Designing an antibody against a RelE-family toxin: one interface, change by change

The target is a RelE/StbE-family mRNA interferase toxin from a bacterium of the Microgenomates group, the toxin half of a type II toxin-antitoxin system. The binder is an antibody Fv, a heavy-chain variable domain paired with a light-chain one. Everything here is computed, not measured: a model predicts each complex, and the ranking of variants comes from scoring those predicted interfaces. Whether any of these designs really binds is unknown.

Target sequence: MEIEFGSKFNRKLIKIYRKNRSVGYKIDRKINILTTNPDAGALRLHKLSGEKRGYWSISIESDLRIIFCFTKAGILLTDIGSHDEVY

Starting design: VH: QVQLVQSGAEVKKPGESLKISCKGSGYTFTDYSIGWVRQKPGKGLEWVGIIDPRDSYTRYSPSFQGLVTFSADKSSSTAYLQWSSLQASDTAIYYCARELGVLGVADDTVWGQGTTVTVSS VL: QSVLTQPPSASGTPGQRVTISCSGGSSKIRSYIVNWYQQLPATAPKLLIYNNDYRPSGVSDRFSGSKSGTSASLAISGLQSVDEADYFCAAFDFSKRRLLFGGGTKLTVL

The predicted pose of the binder on its target:
Amino acid sequence: MEIEFGSKFNRKLIKIYRKNRSVGYKIDRKINILTTNPDAGALRLHKLSGEKRGYWSISIESDLRIIFCFTKAGILLTDIGSHDEVY
Amino acid sequence: QVQLVQSGAEVKKPGESLKISCKGSGYTFTDYSIGWVRQKPGKGLEWVGIIDPRDSYTRYSPSFQGLVTFSADKSSSTAYLQWSSLQASDTAIYYCARELGVLGVADDTVWGQGTTVTVSS
Amino acid sequence: QSVLTQPPSASGTPGQRVTISCSGGSSKIRSYIVNWYQQLPATAPKLLIYNNDYRPSGVSDRFSGSKSGTSASLAISGLQSVDEADYFCAAFDFSKRRLLFGGGTKLTVL
Repeated sequence: MEIEFGSKFNRKLIKIYRKNRSVGYKIDRKINILTTNPDAGALRLHKLSGEKRGYWSISIESDLRIIFCFTKAGILLTDIGSHDEVY
Repeated sequence: QVQLVQSGAEVKKPGESLKISCKGSGYTFTDYSIGWVRQKPGKGLEWVGIIDPRDSYTRYSPSFQGLVTFSADKSSSTAYLQWSSLQASDTAIYYCARELGVLGVADDTVWGQGTTVTVSS
Repeated sequence: QSVLTQPPSASGTPGQRVTISCSGGSSKIRSYIVNWYQQLPATAPKLLIYNNDYRPSGVSDRFSGSKSGTSASLAISGLQSVDEADYFCAAFDFSKRRLLFGGGTKLTVL
């Protein structure tokens, strides 16, 4: 499974990492789980609806999630942030 | 002052085990990951992987998976790189570096001085 | 072979401006955050440029980074003999979750 990181995701990831390094490590670990065991309960993987139809979400911590979509080769990470920032 | 001090040079034979060390000082050791890099004689840099000393979480470069083991000792602020059975192709300089390979975006990377490992019959 | 391609060597005379390129294919470098490392002879590498074009504290402003289209570049202005070193670009490969280094460029000051 290939993972592509969208430019918006990367810019936000860099900011999060610099502000709180520990959160950056959590993100790295959750992405690893997503690639090896996407059905793990810790991810809280679910489909999105409405304007985000075709996208999925995983939880990093209580108010931080990653938004992604599936591609032919794997997944594209498109956004990261709080509920209000990404929906 | 932030420093990473690595253990001294090693001369080994194929099949022998080896554990080299990287001691951090001047910062809170458990707040930062430690990356490992290999440089074969006359060659470029190769990322070996990372360890998070807080809980010993590790990620290895695919080409090193199963060939080396990382560990860390919080009480001595020391990270380790270990082989169970050395090969001649392991001959290289091995560097540790703070924050090298967690998403690749660190601005505060600090490198150790390197440990030369020579493996020959 | 390295995924990040650098010329194996570069040269210049004192006072000149020299550039070193780093490419990862037509679309890959555009997506990467690129760092540059300097390795002086018989020493550990050191961070020279991060986040494409930022300098860490203590790095001379003669060094600059840029990224355009399909390549990144390191520029060294006012070339000095102490700049004679190996220079490596680096980027994180998100697909393989590994740090990539370019093959390195040996800079000779004539």

Residues are numbered sequentially along each chain, so the numbers do not follow an antibody numbering scheme. In the starting model the antibody sits mainly on the target's helices, with the light chain also reaching a strand at Phe5. The site is rich in arginine, and the heavy chain meets it with acids: Asp52 and Asp55 pair with target Arg29, while Glu99 and Asp108 pair with target Arg21. Heavy-chain Arg59 and light-chain Arg97 both pair with target Asp28. Between these charges lies a greasier patch, where heavy-chain Leu103 and Val105 meet target Leu13, Ile14 and Tyr17. Each variant below is compared with the incumbent, the best design so far.

1. The first variant combines heavy-chain L103R with light-chain S31T. Leu103, in CDR-H3, lies against target Leu13 and Asp28; Ser31, in CDR-L1, has no steady contact with the target. The modelled interaction gets much weaker, and the incumbent stays as it is. The model does not settle on a placement for this variant, so its new contacts cannot be read. A likely contributor is the arginine, which replaces a greasy side chain with a charged one beside Leu13, but the two changes are not separated.

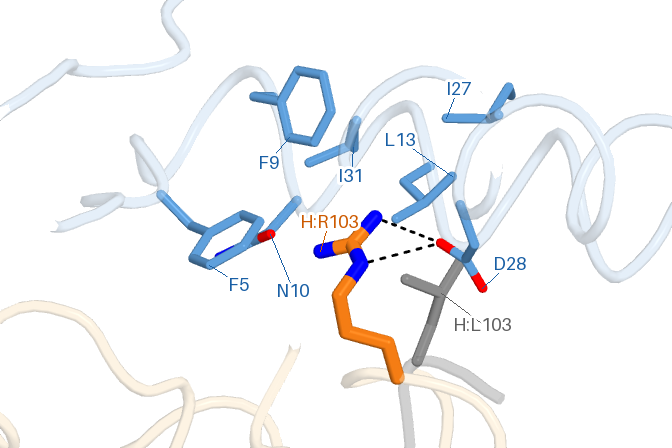
Close-up of heavy-chain L103R near target Leu13 and Asp28, with the old side chain gray, the new one orange and the target's residues blue. The close-ups each come from a single predicted structure, whose polar contacts are dashed; the description keeps to bonds found in a majority of the models.

2. Next come heavy-chain R59K and light-chain I33L. Arg59, in CDR-H2, forms a salt bridge with target Asp28, and Ile33, in CDR-L1, makes no steady contact. Predicted affinity is lower, so neither change is kept. Both are conservative on paper: lysine keeps the positive charge, and leucine keeps the greasy character. With no reliable placement for the variant, the contacts do not explain the drop or say which change matters more.

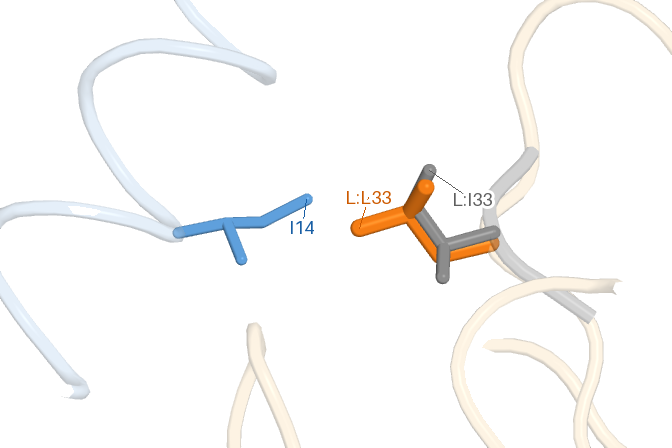
Close-up of light-chain I33L near target Ile14, with the variant laid onto the earlier design's pose.

3. This variant makes a single change, light-chain F94W. Phe94, in CDR-L3, rests against target Phe5. Predicted affinity is higher, and Trp94 is carried forward in the new incumbent. The tryptophan still covers Phe5 and now also reaches target Ile3, Asp28 and Ile31. The gain comes despite losses on the heavy chain, where Glu99 no longer pairs with Arg21 and Leu103 leaves Leu13. The probable reason is size: a larger aromatic side chain covers more of this largely greasy patch.

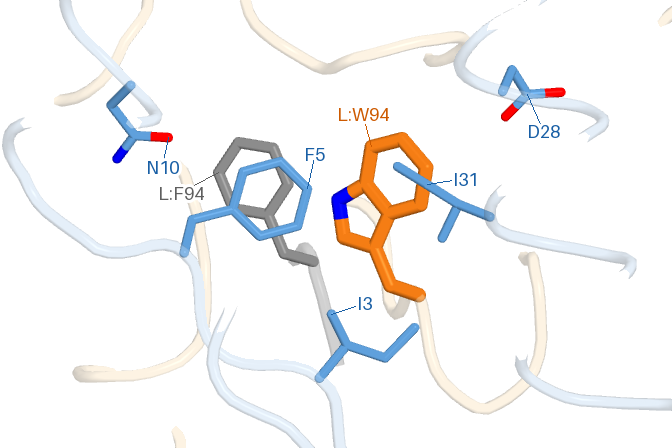
Close-up of light-chain F94W with target Ile3, Phe5, Asp28 and Ile31.

4. Heavy-chain V102K is also a single change. In the incumbent, Val102 in CDR-H3 only grazes target Asp28. The modelled interaction is about as strong as before, and the incumbent is retained. Lys102 lies against target Tyr25, and the whole antibody shifts. Heavy-chain Asp52 trades its salt bridge with Arg29 for one with Arg21, the backbone of Asp31 hydrogen-bonds to Arg21, and Arg54 hydrogen-bonds to Ser22. Against that, Tyr32 loses its contact with Arg21 and Ser33 loses its backbone hydrogen bond to Tyr25. These gains and losses may roughly cancel.

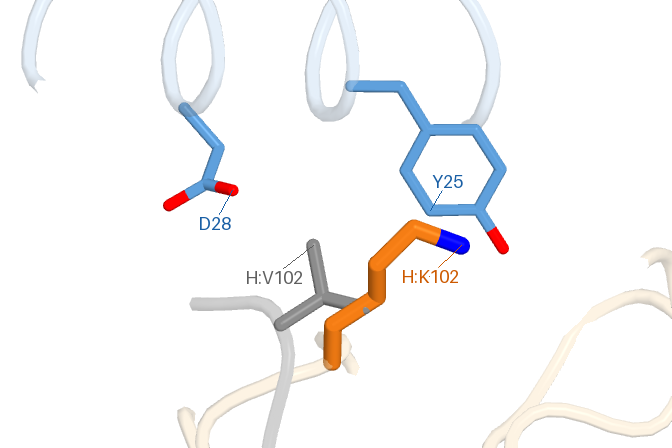
Close-up of heavy-chain V102K with target Tyr25 and Asp28.

5. Two changes are made together here, heavy-chain D31S and light-chain I33N. Asp31, in CDR-H1, sits at the edge of target Arg21 and Tyr25, while Ile33 now rests against target Phe5. The modelled interaction gets much stronger, and both Ser31 and Asn33 are carried forward. Ser31 remains at the same edge. Asn33 keeps the contact with Phe5 and adds a hydrogen bond to target Asn10. That polar pairing, which isoleucine's side chain cannot make, plausibly helps, but this variant alone cannot divide the credit between the two changes.

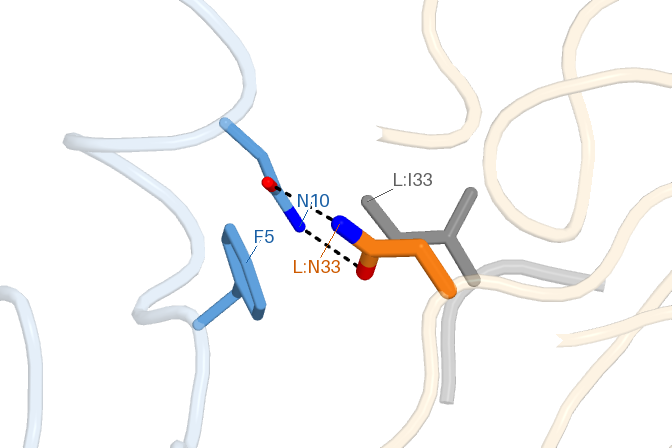
Close-up of light-chain I33N with target Phe5 and Asn10.

6. Heavy-chain E99F/L103Y changes two CDR-H3 positions. Glu99 pairs with target Arg21, hydrogen-bonds to Tyr17 and Tyr25 and lies against both tyrosines; Leu103 touches target Asp28. Predicted affinity is much lower, and the incumbent stands. The model offers no dependable placement to inspect. One probable cost is the acid at position 99, since phenylalanine has no charge to set against Arg21. The part played by L103Y remains open.

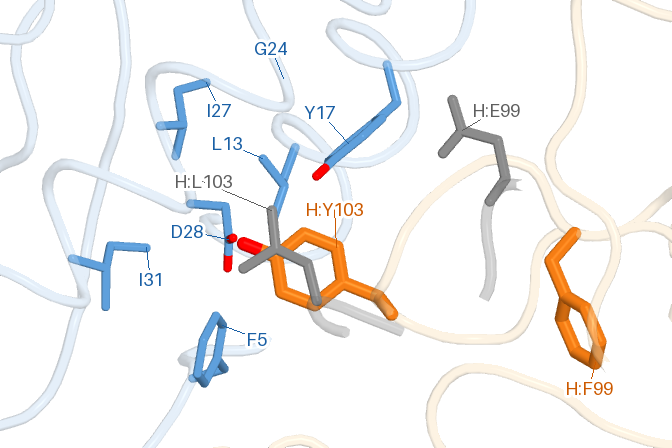
Close-up of heavy-chain E99F/L103Y with target Tyr17, Arg21, Tyr25-side neighbours and Asp28.

7. Light-chain N33L tests position 33 by itself. The incumbent's Asn33 touches target Phe5 and hydrogen-bonds to target Asn10. The modelled interaction becomes much weaker, so Asn33 stays. Leu33 lies against Asn10 but loses both the hydrogen bond and the contact with Phe5. Nearby, light-chain Asn51 and Arg97 lose hydrogen bonds to Asn10 and Thr35. The likely reason is polarity: leucine's side chain cannot hydrogen-bond to Asn10. Because nothing else changes, this variant isolates a predicted preference for asparagine over leucine here.

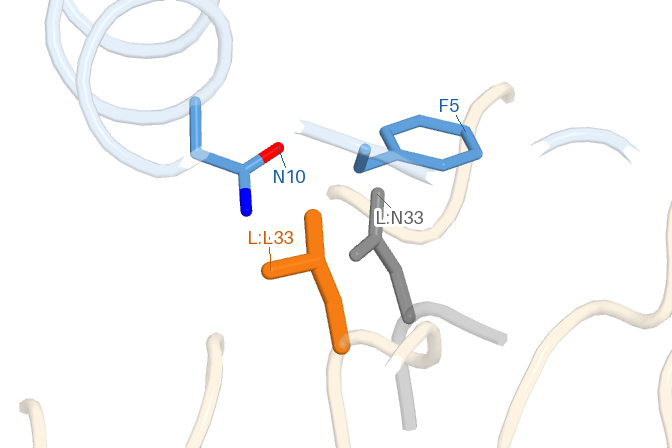
Close-up of light-chain N33L with target Phe5 and Asn10.

8. Heavy-chain V105Y enlarges a CDR-H3 residue that nestles among target Leu13, Ile14 and Tyr17. Predicted affinity falls a long way, and Val105 is retained. Tyr105 does gain a hydrogen bond to Asn10 and still touches Leu13 and Ile14, but it loses Tyr17. Light-chain Asn33 also comes away from Phe5, and Arg97 loses its hydrogen bond to Thr35. The larger side chain may simply be too bulky here, disturbing neighbours that were well placed.

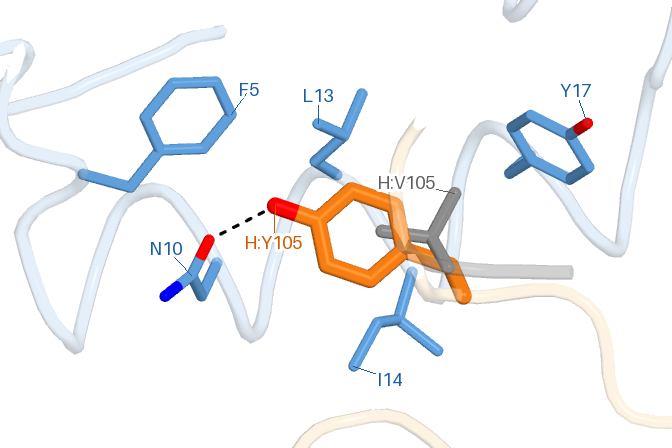
Close-up of heavy-chain V105Y with target Asn10, Leu13, Ile14 and Tyr17.

9. Light-chain Y50F/Y54R alters two tyrosines. Tyr50, a framework residue, hydrogen-bonds to target Arg18; Tyr54, in CDR-L2, lies against target Ile14. The modelled interaction gets much weaker, and both tyrosines remain. No trustworthy placement emerges. Phenylalanine lacks the hydroxyl that tyrosine can offer Arg18, and arginine brings a positive charge to a greasy contact, so either change could contribute.

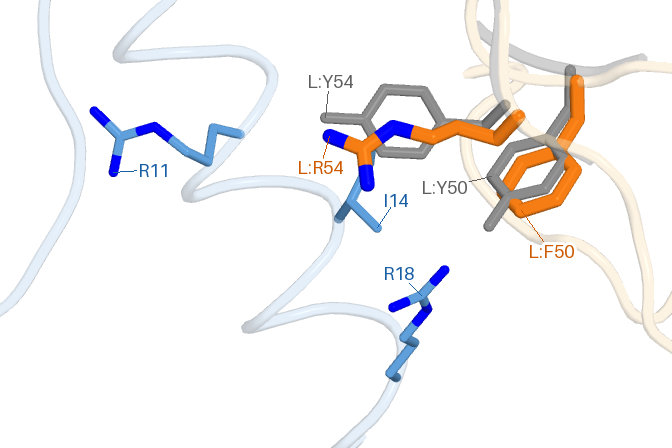
Close-up of light-chain Y50F/Y54R near target Ile14 and Arg18, with the variant laid onto the earlier design's pose.

10. Three heavy-chain changes arrive together: S31M/E99D/V102L. Ser31 grazes target Arg21 and Tyr25, Glu99 pairs with Arg21 and hydrogen-bonds to Tyr17 and Tyr25, and Val102 brushes Asp28. Predicted affinity is higher, and all three changes are carried forward. Asp99 keeps the salt bridge and both hydrogen bonds, though it no longer lies against Tyr25. Met31 and Leu102 still make only marginal contact, and light-chain Asn51 loses its hydrogen bond to Asn10. The contacts do not account for the gain, which belongs to the set of three.

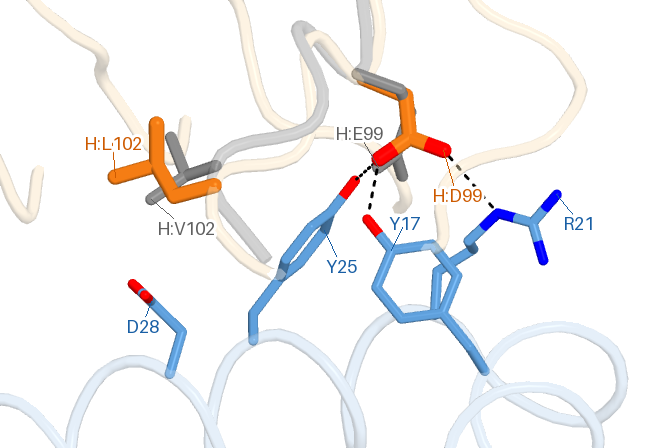
Close-up of heavy-chain E99D/V102L with target Tyr17, Arg21, Tyr25 and Asp28.

11. Heavy-chain S33L/D55S/Y57N reaches from CDR-H1 into CDR-H2. Ser33 touches target Tyr25 and hydrogen-bonds to it through its backbone, Asp55 forms a salt bridge with target Arg29, and Tyr57 lies against that same arginine. Predicted affinity is essentially unchanged, and the incumbent is kept. Leu33 preserves both contacts with Tyr25, as a backbone hydrogen bond can survive a side-chain swap. Ser55 and Asn57 lose touch with the target, and salt bridges from Asp52 to Arg29 and Asp107 to Arg21 also disappear. Asp99 gains contact with Tyr25, but the contacts do not explain why so many losses cost so little.

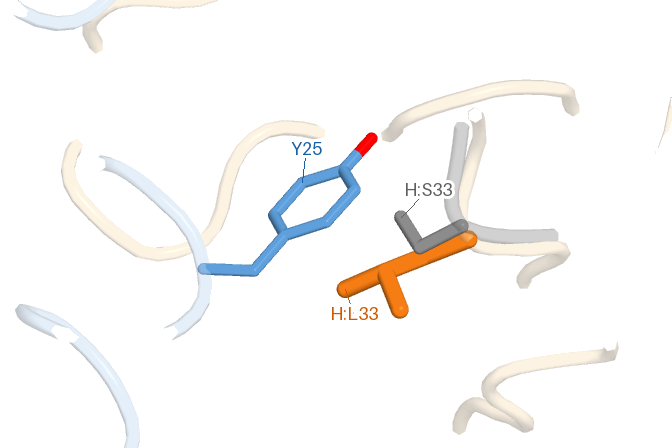
Close-up of heavy-chain S33L with target Tyr25.

12. Heavy-chain Y57F is paired with light-chain N33L. Tyr57 lies against target Arg29; Asn33 touches Phe5 and hydrogen-bonds to Asn10. The modelled interaction is much weaker, and neither change is adopted. Phe57 keeps its contact with Arg29. Leu33 touches Phe5 and Asn10 but again loses the hydrogen bond. Since N33L alone was also much weaker against an earlier incumbent, it is the likelier culprit, though Y57F is not tested separately.

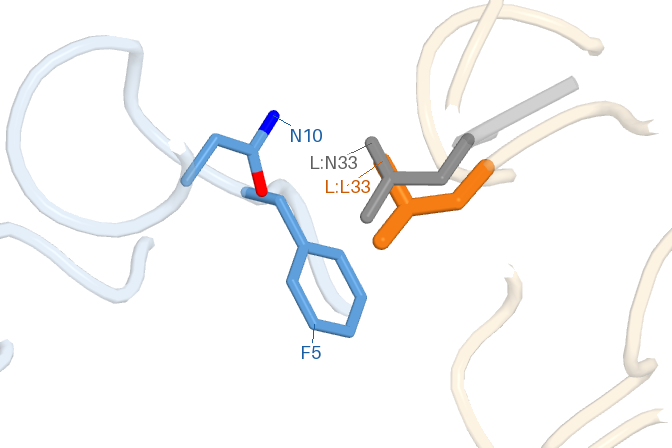
Close-up of light-chain N33L with target Phe5 and Asn10.

13. This variant joins heavy-chain D52E/D99L to light-chain R97Q. Asp52 pairs with target Arg29, Asp99 with Arg21, and Arg97 hydrogen-bonds to target Asn32 and Thr35. Predicted affinity drops sharply, and the incumbent holds. The model gives no clear placement for the new side chains. Glutamate preserves the charge at position 52, whereas leucine removes the one facing Arg21, so D99L is a plausible source of trouble. The individual effects remain unresolved.

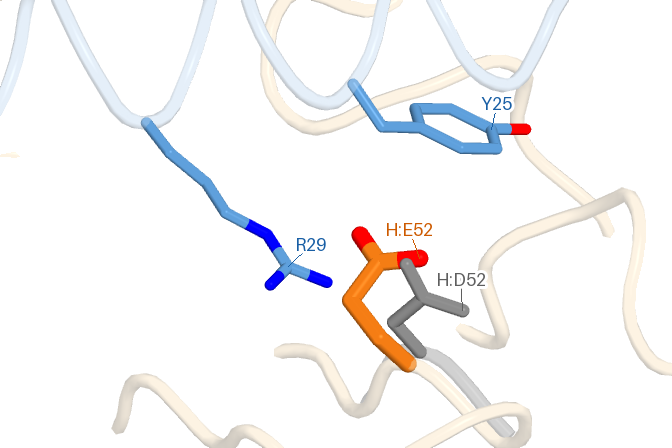
Close-up of heavy-chain D52E with target Tyr25 and Arg29, with the variant laid onto the earlier design's pose.

14. Heavy-chain D107Y is a single change in CDR-H3, where Asp107 forms salt bridges with target Arg18 and Arg21. The modelled interaction gets much weaker, and Asp107 stays. Tyr107 still lies against both arginines, and new hydrogen bonds appear from Tyr32 to Arg21 and from Tyr57 to Asp28. Even so, Asp52 loses its salt bridge with Arg29 and Asp99 its hydrogen bond to Tyr25. The simplest inference is charge: an uncharged ring is a poor substitute for an acid between two arginines.

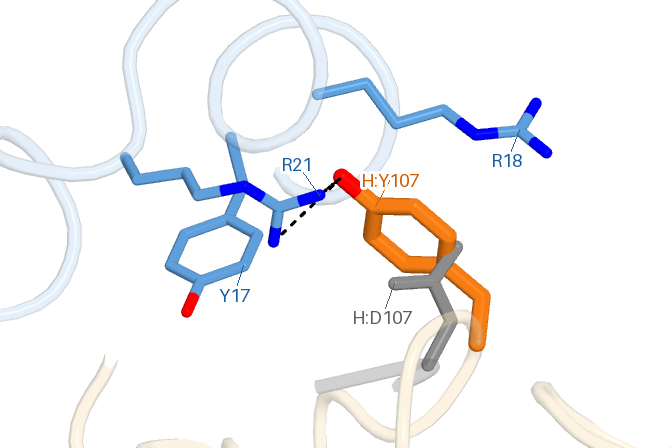
Close-up of heavy-chain D107Y with target Tyr17, Arg18 and Arg21.

15. Heavy-chain Y57S/L103F is combined with light-chain D93R. Tyr57 rests on target Arg29, Leu103 touches Phe5, Leu13, Ile27 and Asp28, and Asp93, in CDR-L3, has no steady contact. Predicted affinity is much lower, and the incumbent remains. Ser57 loses the target, Phe103 exchanges Leu13 for Gly24, and Arg93 only skims Glu2. Heavy-chain Ser33 also loses its contacts with Tyr25, and Asp52 its salt bridge with Arg29. Phenylalanine is greasy like leucine but larger, so its fit may be poorer; the combination leaves that unproven.

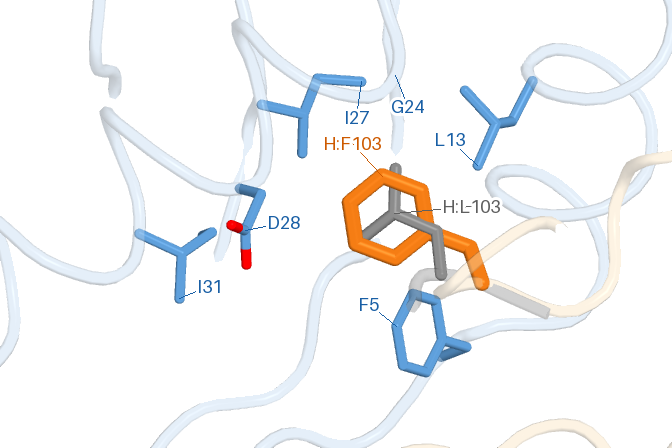
Close-up of heavy-chain L103F with target Phe5, Leu13, Gly24, Ile27 and Asp28.

16. Heavy-chain D108T joins light-chain S31F. Asp108 is now only at the fringe of target Arg21, and light-chain Ser31 skirts the strand from Glu2 to Phe5. The modelled interaction gets much weaker, and neither change is kept. Thr108 has no steady contact, while Phe31 lies against Glu4. Asn51 regains a hydrogen bond to Asn10, but Asp99 leaves Tyr17, Asp107 loses its salt bridge with Arg18, and Asn33 leaves Phe5. Placing a greasy ring beside an acid may be unfavourable, but the two changes cannot be told apart.

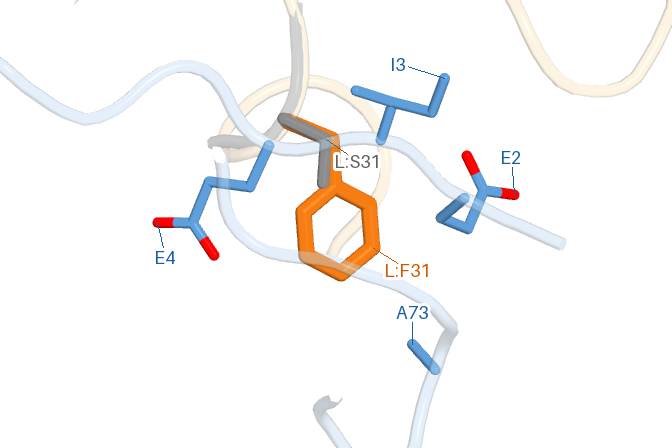
Close-up of light-chain S31F with target Glu2, Ile3 and Glu4.

The overall best is therefore the incumbent established by the tenth variant. It differs from the start by heavy-chain D31M/E99D/V102L and light-chain I33N/F94W, and its predicted affinity is far higher.

Final design: VH: QVQLVQSGAEVKKPGESLKISCKGSGYTFTMYSIGWVRQKPGKGLEWVGIIDPRDSYTRYSPSFQGLVTFSADKSSSTAYLQWSSLQASDTAIYYCARDLGLLGVADDTVWGQGTTVTVSS VL: QSVLTQPPSASGTPGQRVTISCSGGSSKIRSYNVNWYQQLPATAPKLLIYNNDYRPSGVSDRFSGSKSGTSASLAISGLQSVDEADYFCAAFDWSKRRLLFGGGTKLTVL

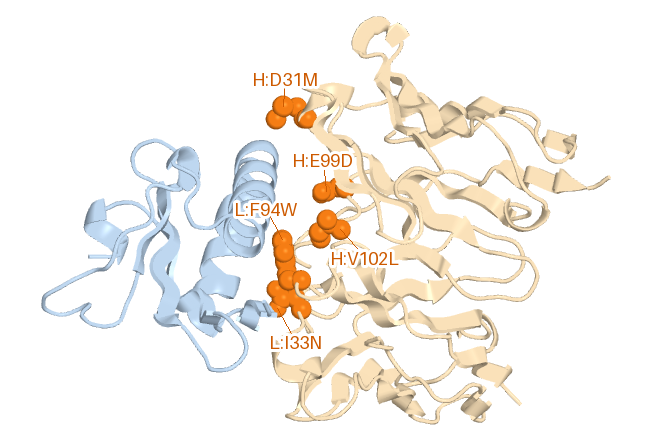
The whole final complex, with the target pale blue, the binder pale orange and the side chains that differ from the start shown as orange spheres.

What this target wants, as far as the predictions go, is acids facing its arginines. Heavy-chain Asp107 has the clearest support, because replacing it alone is costly. An acid at position 99 also looks favoured: aspartate sits in the best design, while phenylalanine and leucine appear only in much weaker combinations. Asp52 and Asp55 both pair with Arg29, yet losing Asp55 is tolerated in one combination, so it seems less critical.

The greasy centre favours a compact side chain at heavy-chain 105, where valine is predicted to be much better than tyrosine. Leucine at 103 is the safest choice, since arginine, tyrosine and phenylalanine all accompany large losses, though never alone. On the light chain, the predictions favour a broad aromatic at 94, where tryptophan beats phenylalanine, and a small polar side chain at 33, where asparagine clearly beats leucine. Tyr50 and Tyr54 are best left alone until they are tested separately. The general advice is to avoid removing acids near Arg18 and Arg21, crowding the pocket around Leu13, Ile14 and Tyr17, or giving up the hydrogen bond to Asn10.